The target was a DUF6891 domain-containing protein from Streptomyces.

Target sequence: MRSSERLWLQRLDEQETWAGPTDPDRLEQAFAALEDDGIVAREDFSCCRGCGMTEIGAEADGRPGVRGFVFFHHQGTRGAAQGYGLSLYYGGFDGSEETTKAVGHEVVAALAAAGLSAQWDGDPGKAIDVAPLETRKRLVG

Starting minibinder sequence: SILEEFERIIDEKDNAEAYNFYMGSFPKLRRTVSPEEFERIVRVVAEKFKARGNTQAYRNIMMILED

Folding the sequences together gives this model.
């Protein structure tokens, strides 16, 4: 009735103002944290893995203190929208295994801190998979 | 040639310096030469790192050629 409807609408308004991030928001938060820590982080970057690997070095653009990178490409975005999760590609800018492993661990930690589940066995030759990933366009309203 | 010049870089630099040079150069190289020539150069550079025991650099560079 009006009392219960009013309370429900009030809760929705509070939830919308306080509403927690969606999974795309969590991903953006993780990428922002990585950027602050010297890891170039790019969402929906380039058309494919090869193109992304070719172009990602330019994103550092001479910035001091950048150690590595992480990105996913347009095809990855499409896969996530279809419910297949998301693969992240990463590495150290010095090309070393040690730095690439460190970047991988930092990426996994940033995802976990943002509330996402990452799947990676620590092998620097393997992508980091984010699954499950809920790709919502809007909140309930 | 562009390939000969690129091959000398790895002989004159340590692994990290050489890797940074190549990765920073590949975007412009890709726009400057044919796709076939770009692939040839990328493969030669990757094999140079492999020959020096730098498997991770080899993998990263070879990923450039993946779809």

All structures and binding outcomes here were computed, and none was measured experimentally.

## Trial 1: Tyr19 and Glu66

The first trial changed the binder's tyrosine 19 to glutamate and glutamate 66 to glutamine. The starting design had no reliable placement on the target, so neither residue had known contacts. Adding these changes was predicted to weaken binding. The variant could not be placed either, leaving the cause unknown.

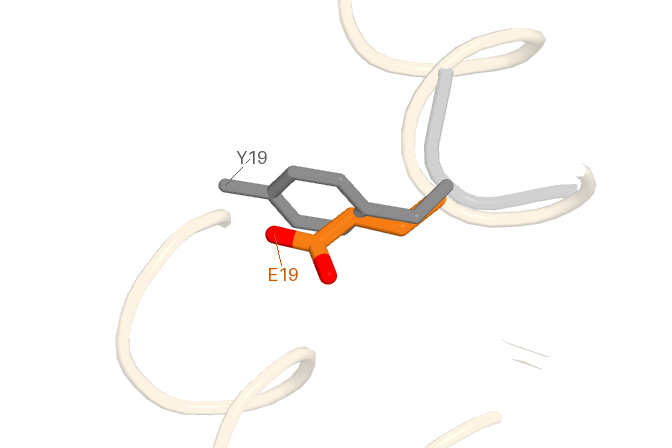
Tyrosine 19 to glutamate, with the old binder overlaid on the new pose, the old side chain gray and the new orange; target residues, blue in close-ups, are too distant to appear. In every panel, a dashed line is a polar contact in that particular model; only those that persist from model to model count as bonds in the text.

## Trial 2: Ala57

Changing alanine 57 to aspartate, again in the unplaced starting design, yielded a looser predicted binder. No dependable contacts emerged to explain why.

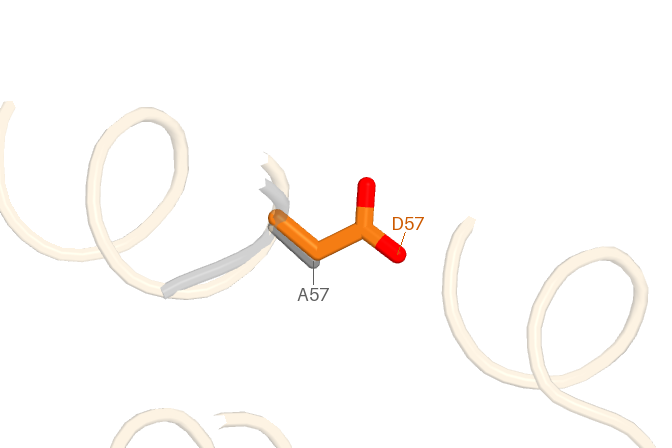
Alanine 57 to aspartate, with the old binder overlaid on the new pose and no target residue in range.

## Trial 3: Glu66

This trial changed glutamate 66 to lysine, reversing a charge near the binder's end. The variant's modelled grip was looser than before, and its position remained uncertain.

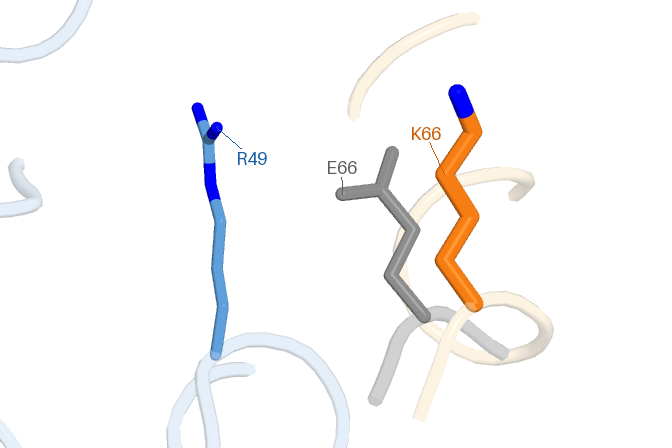
Glutamate 66 to lysine, with target Arg49.

## Trial 4: Asn60

Changing asparagine 60 to arginine, in the binder's fourth helix, was expected to make binding weaker. There was still no trustworthy interface to interpret, and the starting design remained the running best.

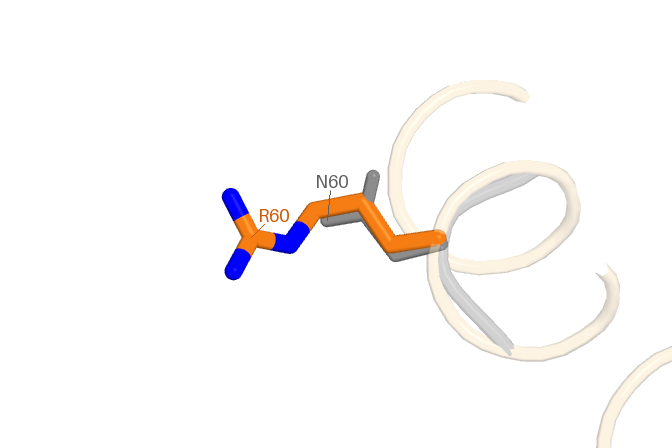
Asparagine 60 to arginine, with the old binder overlaid on the new pose and no target residue nearby.

## Trial 5: Asn20

Next came asparagine 20 to arginine, at a second-helix position with no known partner. It yielded a tighter predicted binder, which became the running best. The complex now had a credible arrangement, with Arg20 hydrogen-bonded to the backbone of target Val66. Arginine's length probably let it donate a bond that asparagine could not reach.

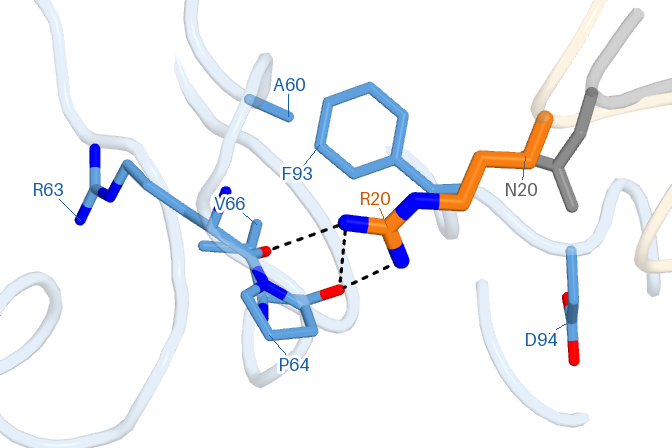
Asparagine 20 to arginine, with target residues including Val66, Phe93 and Asp94.

## Trial 6: Arg30

This trial changed arginine 30 to phenylalanine. The arginine had rested against target Thr54 and formed a salt bridge with target Glu55. The predicted grip was about the same, and the change was not kept. Phe30 still met Thr54, and binder Phe38 joined it, so added packing may have offset the lost salt bridge.

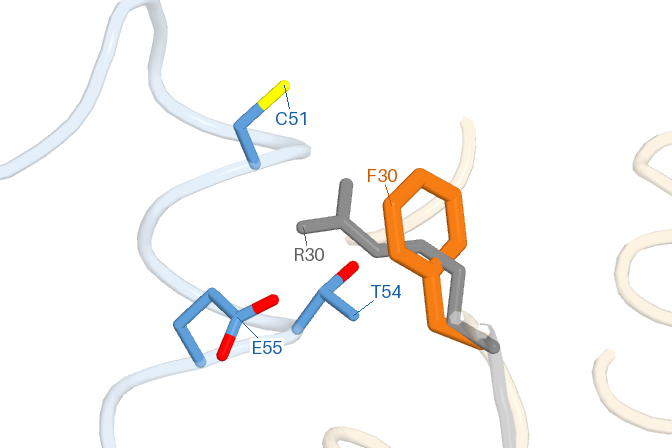
Arginine 30 to phenylalanine, with target Cys51, Thr54 and Glu55.

## Trial 7: Ala16 and Ile64

Alanine 16 to arginine was paired with isoleucine 64 to asparagine. Ala16 had touched target Asp94, and Ile64 had covered target Met53 and Thr54. Adding both was predicted to make binding far weaker. The binder lost its defined placement. Crowding at position 16 or lost hydrophobic packing at 64 could each have been responsible.

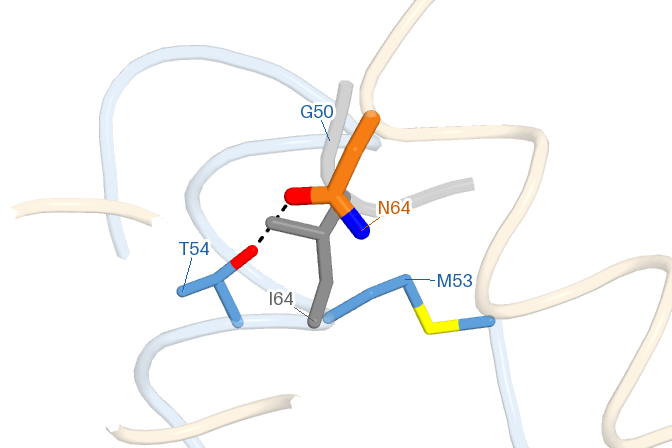
Isoleucine 64 to asparagine, with target Gly50, Met53 and Thr54.

## Trial 8: Arg20

Changing arginine 20 to tyrosine replaced the residue bonded to the backbone of target Val66. This yielded a far looser predicted binder with no reliable pose. Tyrosine can donate a hydrogen bond, but its rigid ring probably could not reproduce arginine's reach and angle.

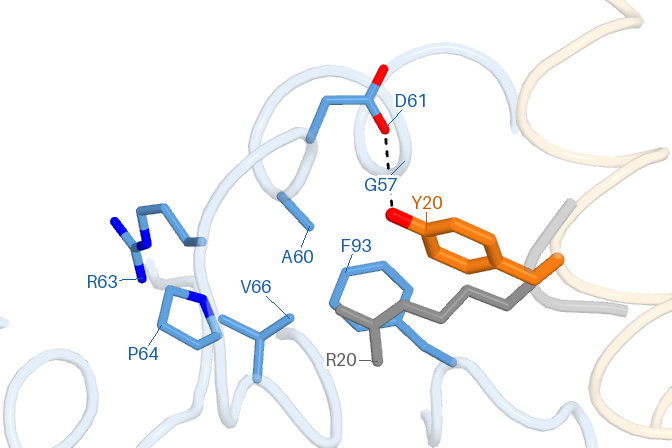
Arginine 20 to tyrosine, with target residues including Asp61, Val66 and Phe93.

## Trial 9: Asn60

This trial changed asparagine 60 to glutamate, where the asparagine had only grazed target Met53. The variant's computed grip was far looser, and its placement became uncertain. Since arginine had also fared worse here in the starting design, the site may suit a small, neutral side chain better than a long, charged one.

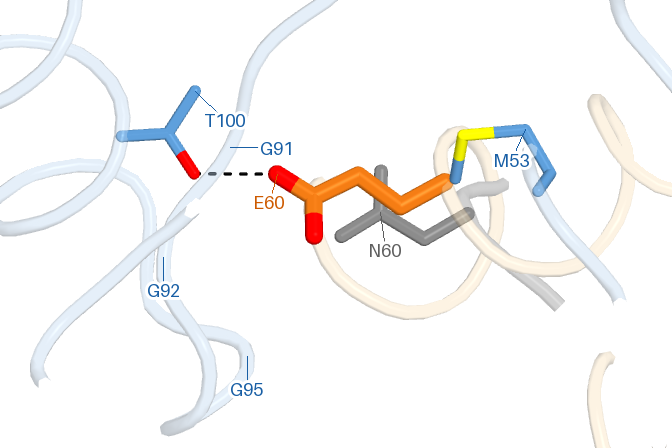
Asparagine 60 to glutamate, with target residues including Met53, Gly92 and Gly95.

## Trial 10: Met23

Changing methionine 23 to tryptophan enlarged a residue that had brushed target Met53, Thr54, Ile56, Gly57 and Ala58. Binding was expected to become much weaker. No convincing pose remained, perhaps because the bulky rings could not fit where flexible methionine lay along the target helix. Light contact need not mean spare room.

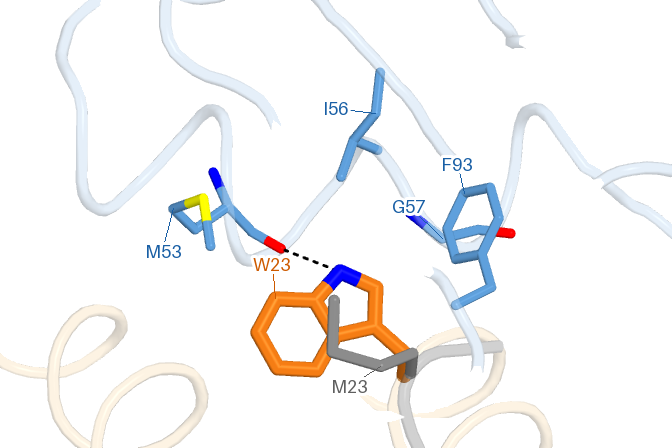
Methionine 23 to tryptophan, with target Met53, Ile56, Gly57 and Phe93.

## Trial 11: Tyr19

Tyrosine 19 to lysine replaced a ring that had lain against target Phe93, Asp94 and Gly95. It yielded a much looser modelled binder that could not be placed reliably. A broad aromatic face probably suited this loop better than a flexible charged chain, even with acidic Asp94 nearby.

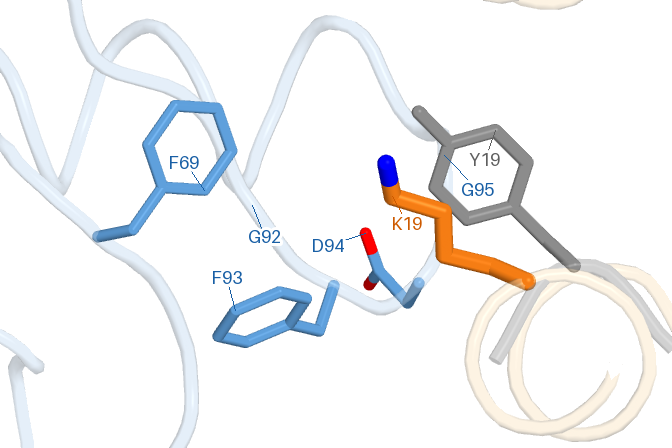
Tyrosine 19 to lysine, overlaid on the earlier design's pose, with target Phe69 and Gly92 through Gly95.

## Trial 12: Phe26 and Arg30

This trial combined phenylalanine 26 to isoleucine with arginine 30 to glutamate. Phe26 had skimmed target Thr54, while Arg30 had contacted both Thr54 and Glu55. The predicted grip was looser than before.

Both new residues packed against Thr54. Binder Met23 also settled against target Gly57 and Phe93, and binder Asn60 against target Met53. Losing the salt bridge had been tolerated with Phe30, so repulsion between Glu30 and target Glu55 was a plausible cause, though Ile26 could not be ruled out.

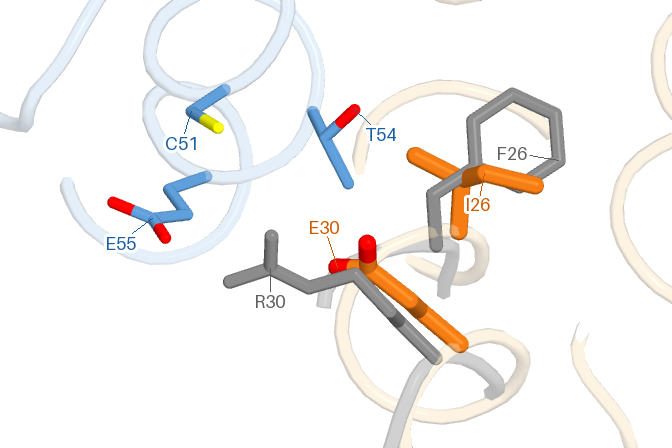
Arginine 30 to glutamate and phenylalanine 26 to isoleucine, with target Cys51, Thr54 and Glu55.

## Trial 13: Ile64

Isoleucine 64 to methionine altered a residue lying against target Met53 and Thr54. Adding it was predicted to tighten binding, and it joined Arg20 in the running best. Met64 kept both partners, while binder Met23 gained packing against target Phe93 and binder Phe38 against target Thr54. The unbranched hydrophobic chain may have let the helices seat more closely.

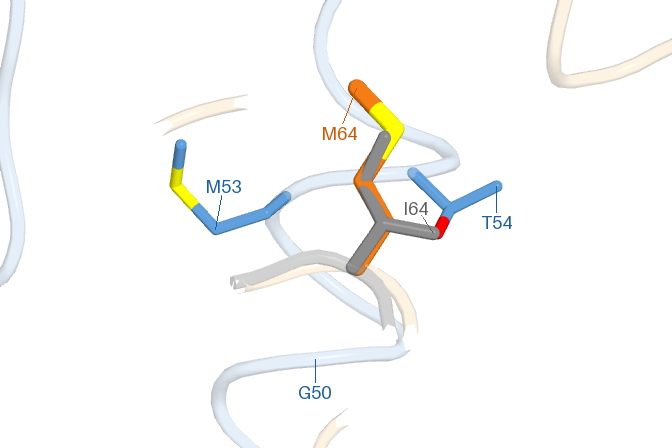
Isoleucine 64 to methionine, with target Gly50, Met53 and Thr54.

## Trial 14: Ile2 and Gly24

Isoleucine 2 to valine came with glycine 24 to serine. Ile2 had made no lasting target contact, and Gly24 had just reached target Gly57. The pair yielded a tighter predicted binder and was carried forward. Neither new residue touched the target consistently, so the contacts did not explain the gain.

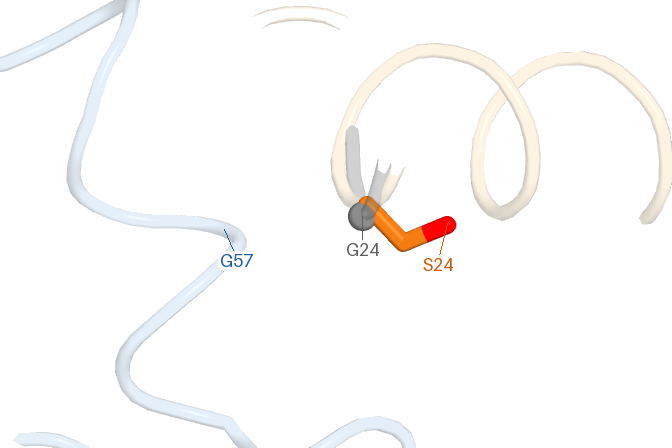
Glycine 24 to serine, with target Gly57.

## Trial 15: Ile10, Phe38, Arg52 and Asn54

This trial changed isoleucine 10 to glycine, phenylalanine 38 to glutamate, arginine 52 to lysine and asparagine 54 to arginine. Phe38 had leaned on target Thr54 and Asn54 had grazed target Gly95, while the other two had no steady partners. The modelled grip was tighter, and all four entered the running best.

Binder Arg54 hydrogen-bonded to the backbone of target Asp94 and lay against Ser96, and binder Ala57 gained contact with target Gly95. Glu38 only brushed target Thr54, and Gly10 and Lys52 stayed out of steady contact. The firmer hold on the target loop was a likely contributor, but no change was tested alone.

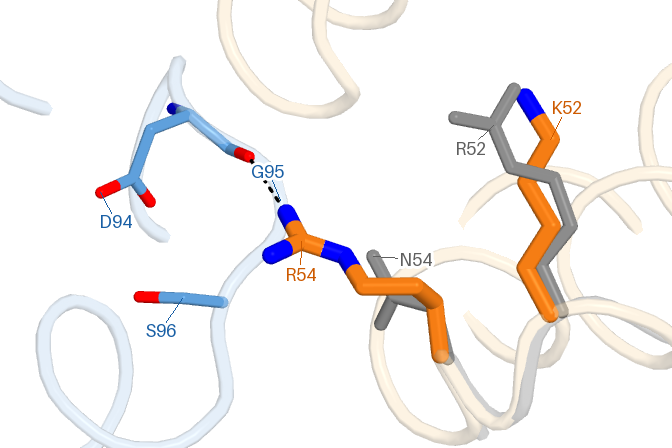
Asparagine 54 to arginine and arginine 52 to lysine, with target Asp94, Gly95 and Ser96.

## Trial 16: Arg20

Arginine 20 to threonine replaced the hydrogen-bond partner of target Val66. The change was expected to make binding far weaker, and the pose became unreliable. Like the original asparagine, threonine was probably too short to reach that backbone.

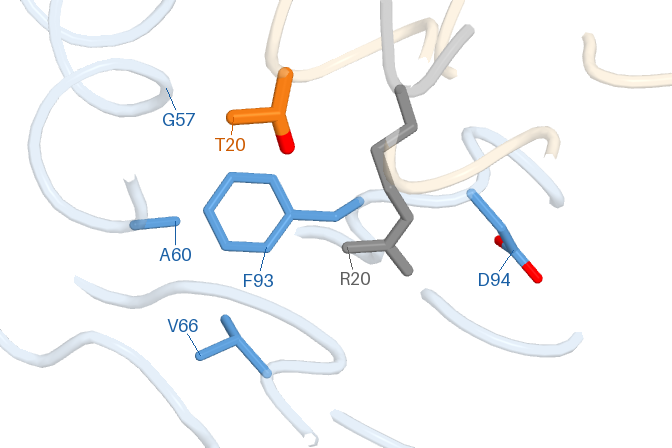
Arginine 20 to threonine, with target residues including Ala60, Val66 and Phe93.

## Trial 17: Thr55 and Tyr58

Threonine 55 to lysine and tyrosine 58 to histidine altered two binder residues without steady target contacts. They yielded a binder predicted to be roughly equivalent to the running best and were not kept. Neither new residue engaged the target, which probably explained the tolerance, although binder Arg54 lost its packing against target Ser96.

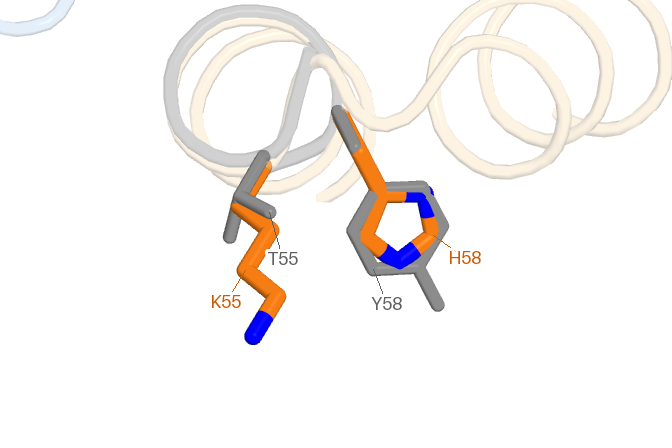
Threonine 55 to lysine and tyrosine 58 to histidine, with no target residue near enough to draw.

## Trial 18: Arg54

This trial changed arginine 54 to proline in a binder loop, where the arginine had held target Asp94 and Ser96. The computed grip was far looser. Pro54 still touched Ser96, but the hydrogen bond to Asp94 vanished and the binder shifted. Proline cannot donate a hydrogen bond, and its ring may also have distorted the loop.

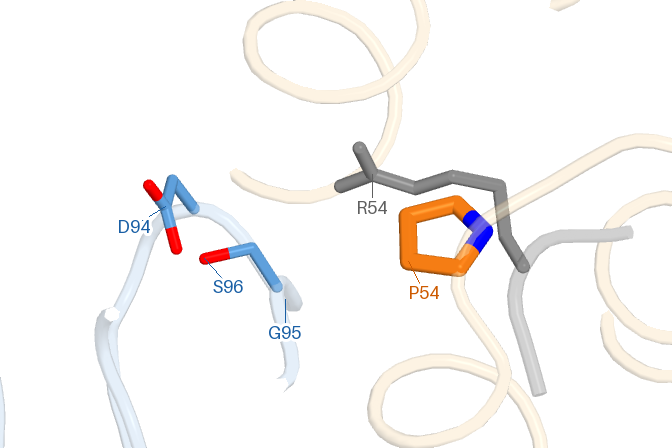
Arginine 54 to proline, with target Asp94, Gly95 and Ser96.

## Trial 19: Ala16, Met23, Gln56 and Met63

The changes were alanine 16 to lysine, methionine 23 to isoleucine, glutamine 56 to tyrosine and methionine 63 to tryptophan. Ala16 had touched target Asp94, and Met23 target Phe93. Gln56 had met target Ser96, Glu97 and Thr100, and Met63 target Arg49 and Met53. Adding all four was predicted to weaken binding greatly. No dependable pose survived. Larger or differently shaped side chains may have spoiled the fit, but their effects could not be separated.

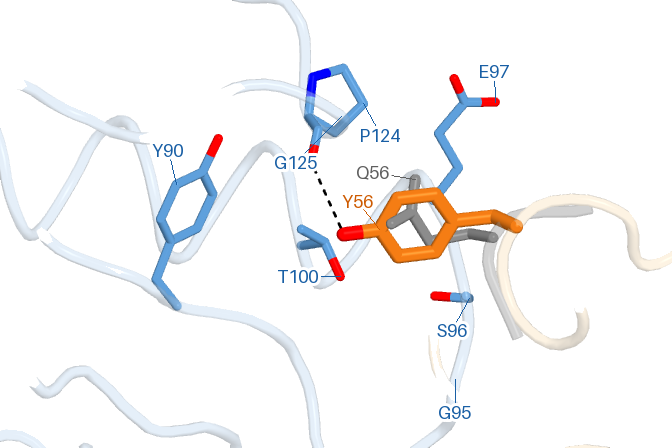
Glutamine 56 to tyrosine, with target residues including Ser96, Glu97 and Thr100.

## The overall best design

The best design came from trial 15, with a confidently modelled interface and far better predicted binding than the start. Its new residues were Val2, Gly10, Arg20, Ser24, Glu38, Lys52, Arg54 and Met64.

Final sequence: SVLEEFERIGDEKDNAEAYRFYMSSFPKLRRTVSPEEEERIVRVVAEKFKAKGRTQAYRNIMMMLED

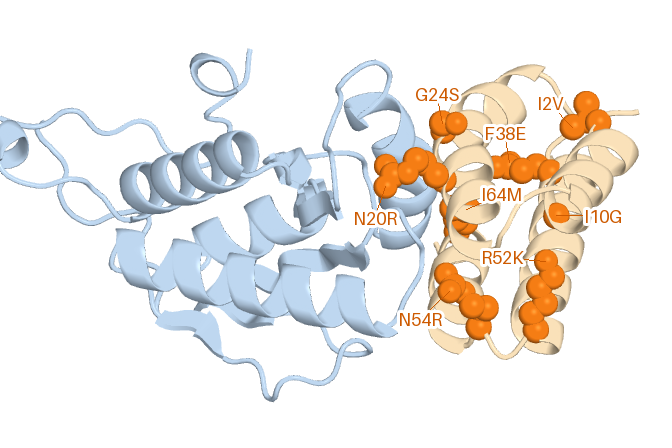
The final complex, with the target pale blue, the binder pale orange and the changed side chains as orange spheres.

## What the predictions favored

The binder's second and fourth helices carried most of the interface. The predictions favored long hydrogen-bond donors reaching the target's backbone: Arg20 to target Val66, and the loop residue Arg54 to target Asp94. Along the target stretch from Phe93 to Thr100, they favored aromatic Tyr19 and flexible Met23. The best design also kept small Ala16, polar Gln56 and small Ala57 there, the last sharing a backbone hydrogen bond with target Gly95.

Around target Met53 and Thr54, the favored arrangement was compact, neutral Asn60 with flexible, hydrophobic Met63 and Met64. Nearby, binder Pro27 lay against target Glu55 and Ala58, binder Arg31 formed a salt bridge with Glu55, and binder Arg30 hydrogen-bonded to Thr54, though phenylalanine had earlier served about as well at position 30.

The predictions argued against short or aromatic residues at binder position 20, lysine at 19, tryptophan at 23, proline at 54, aspartate at 57 and long, charged residues at 60. Combined changes suggested, less firmly, avoiding long basic residues at 16, negative charge at 30 and a polar residue at 64.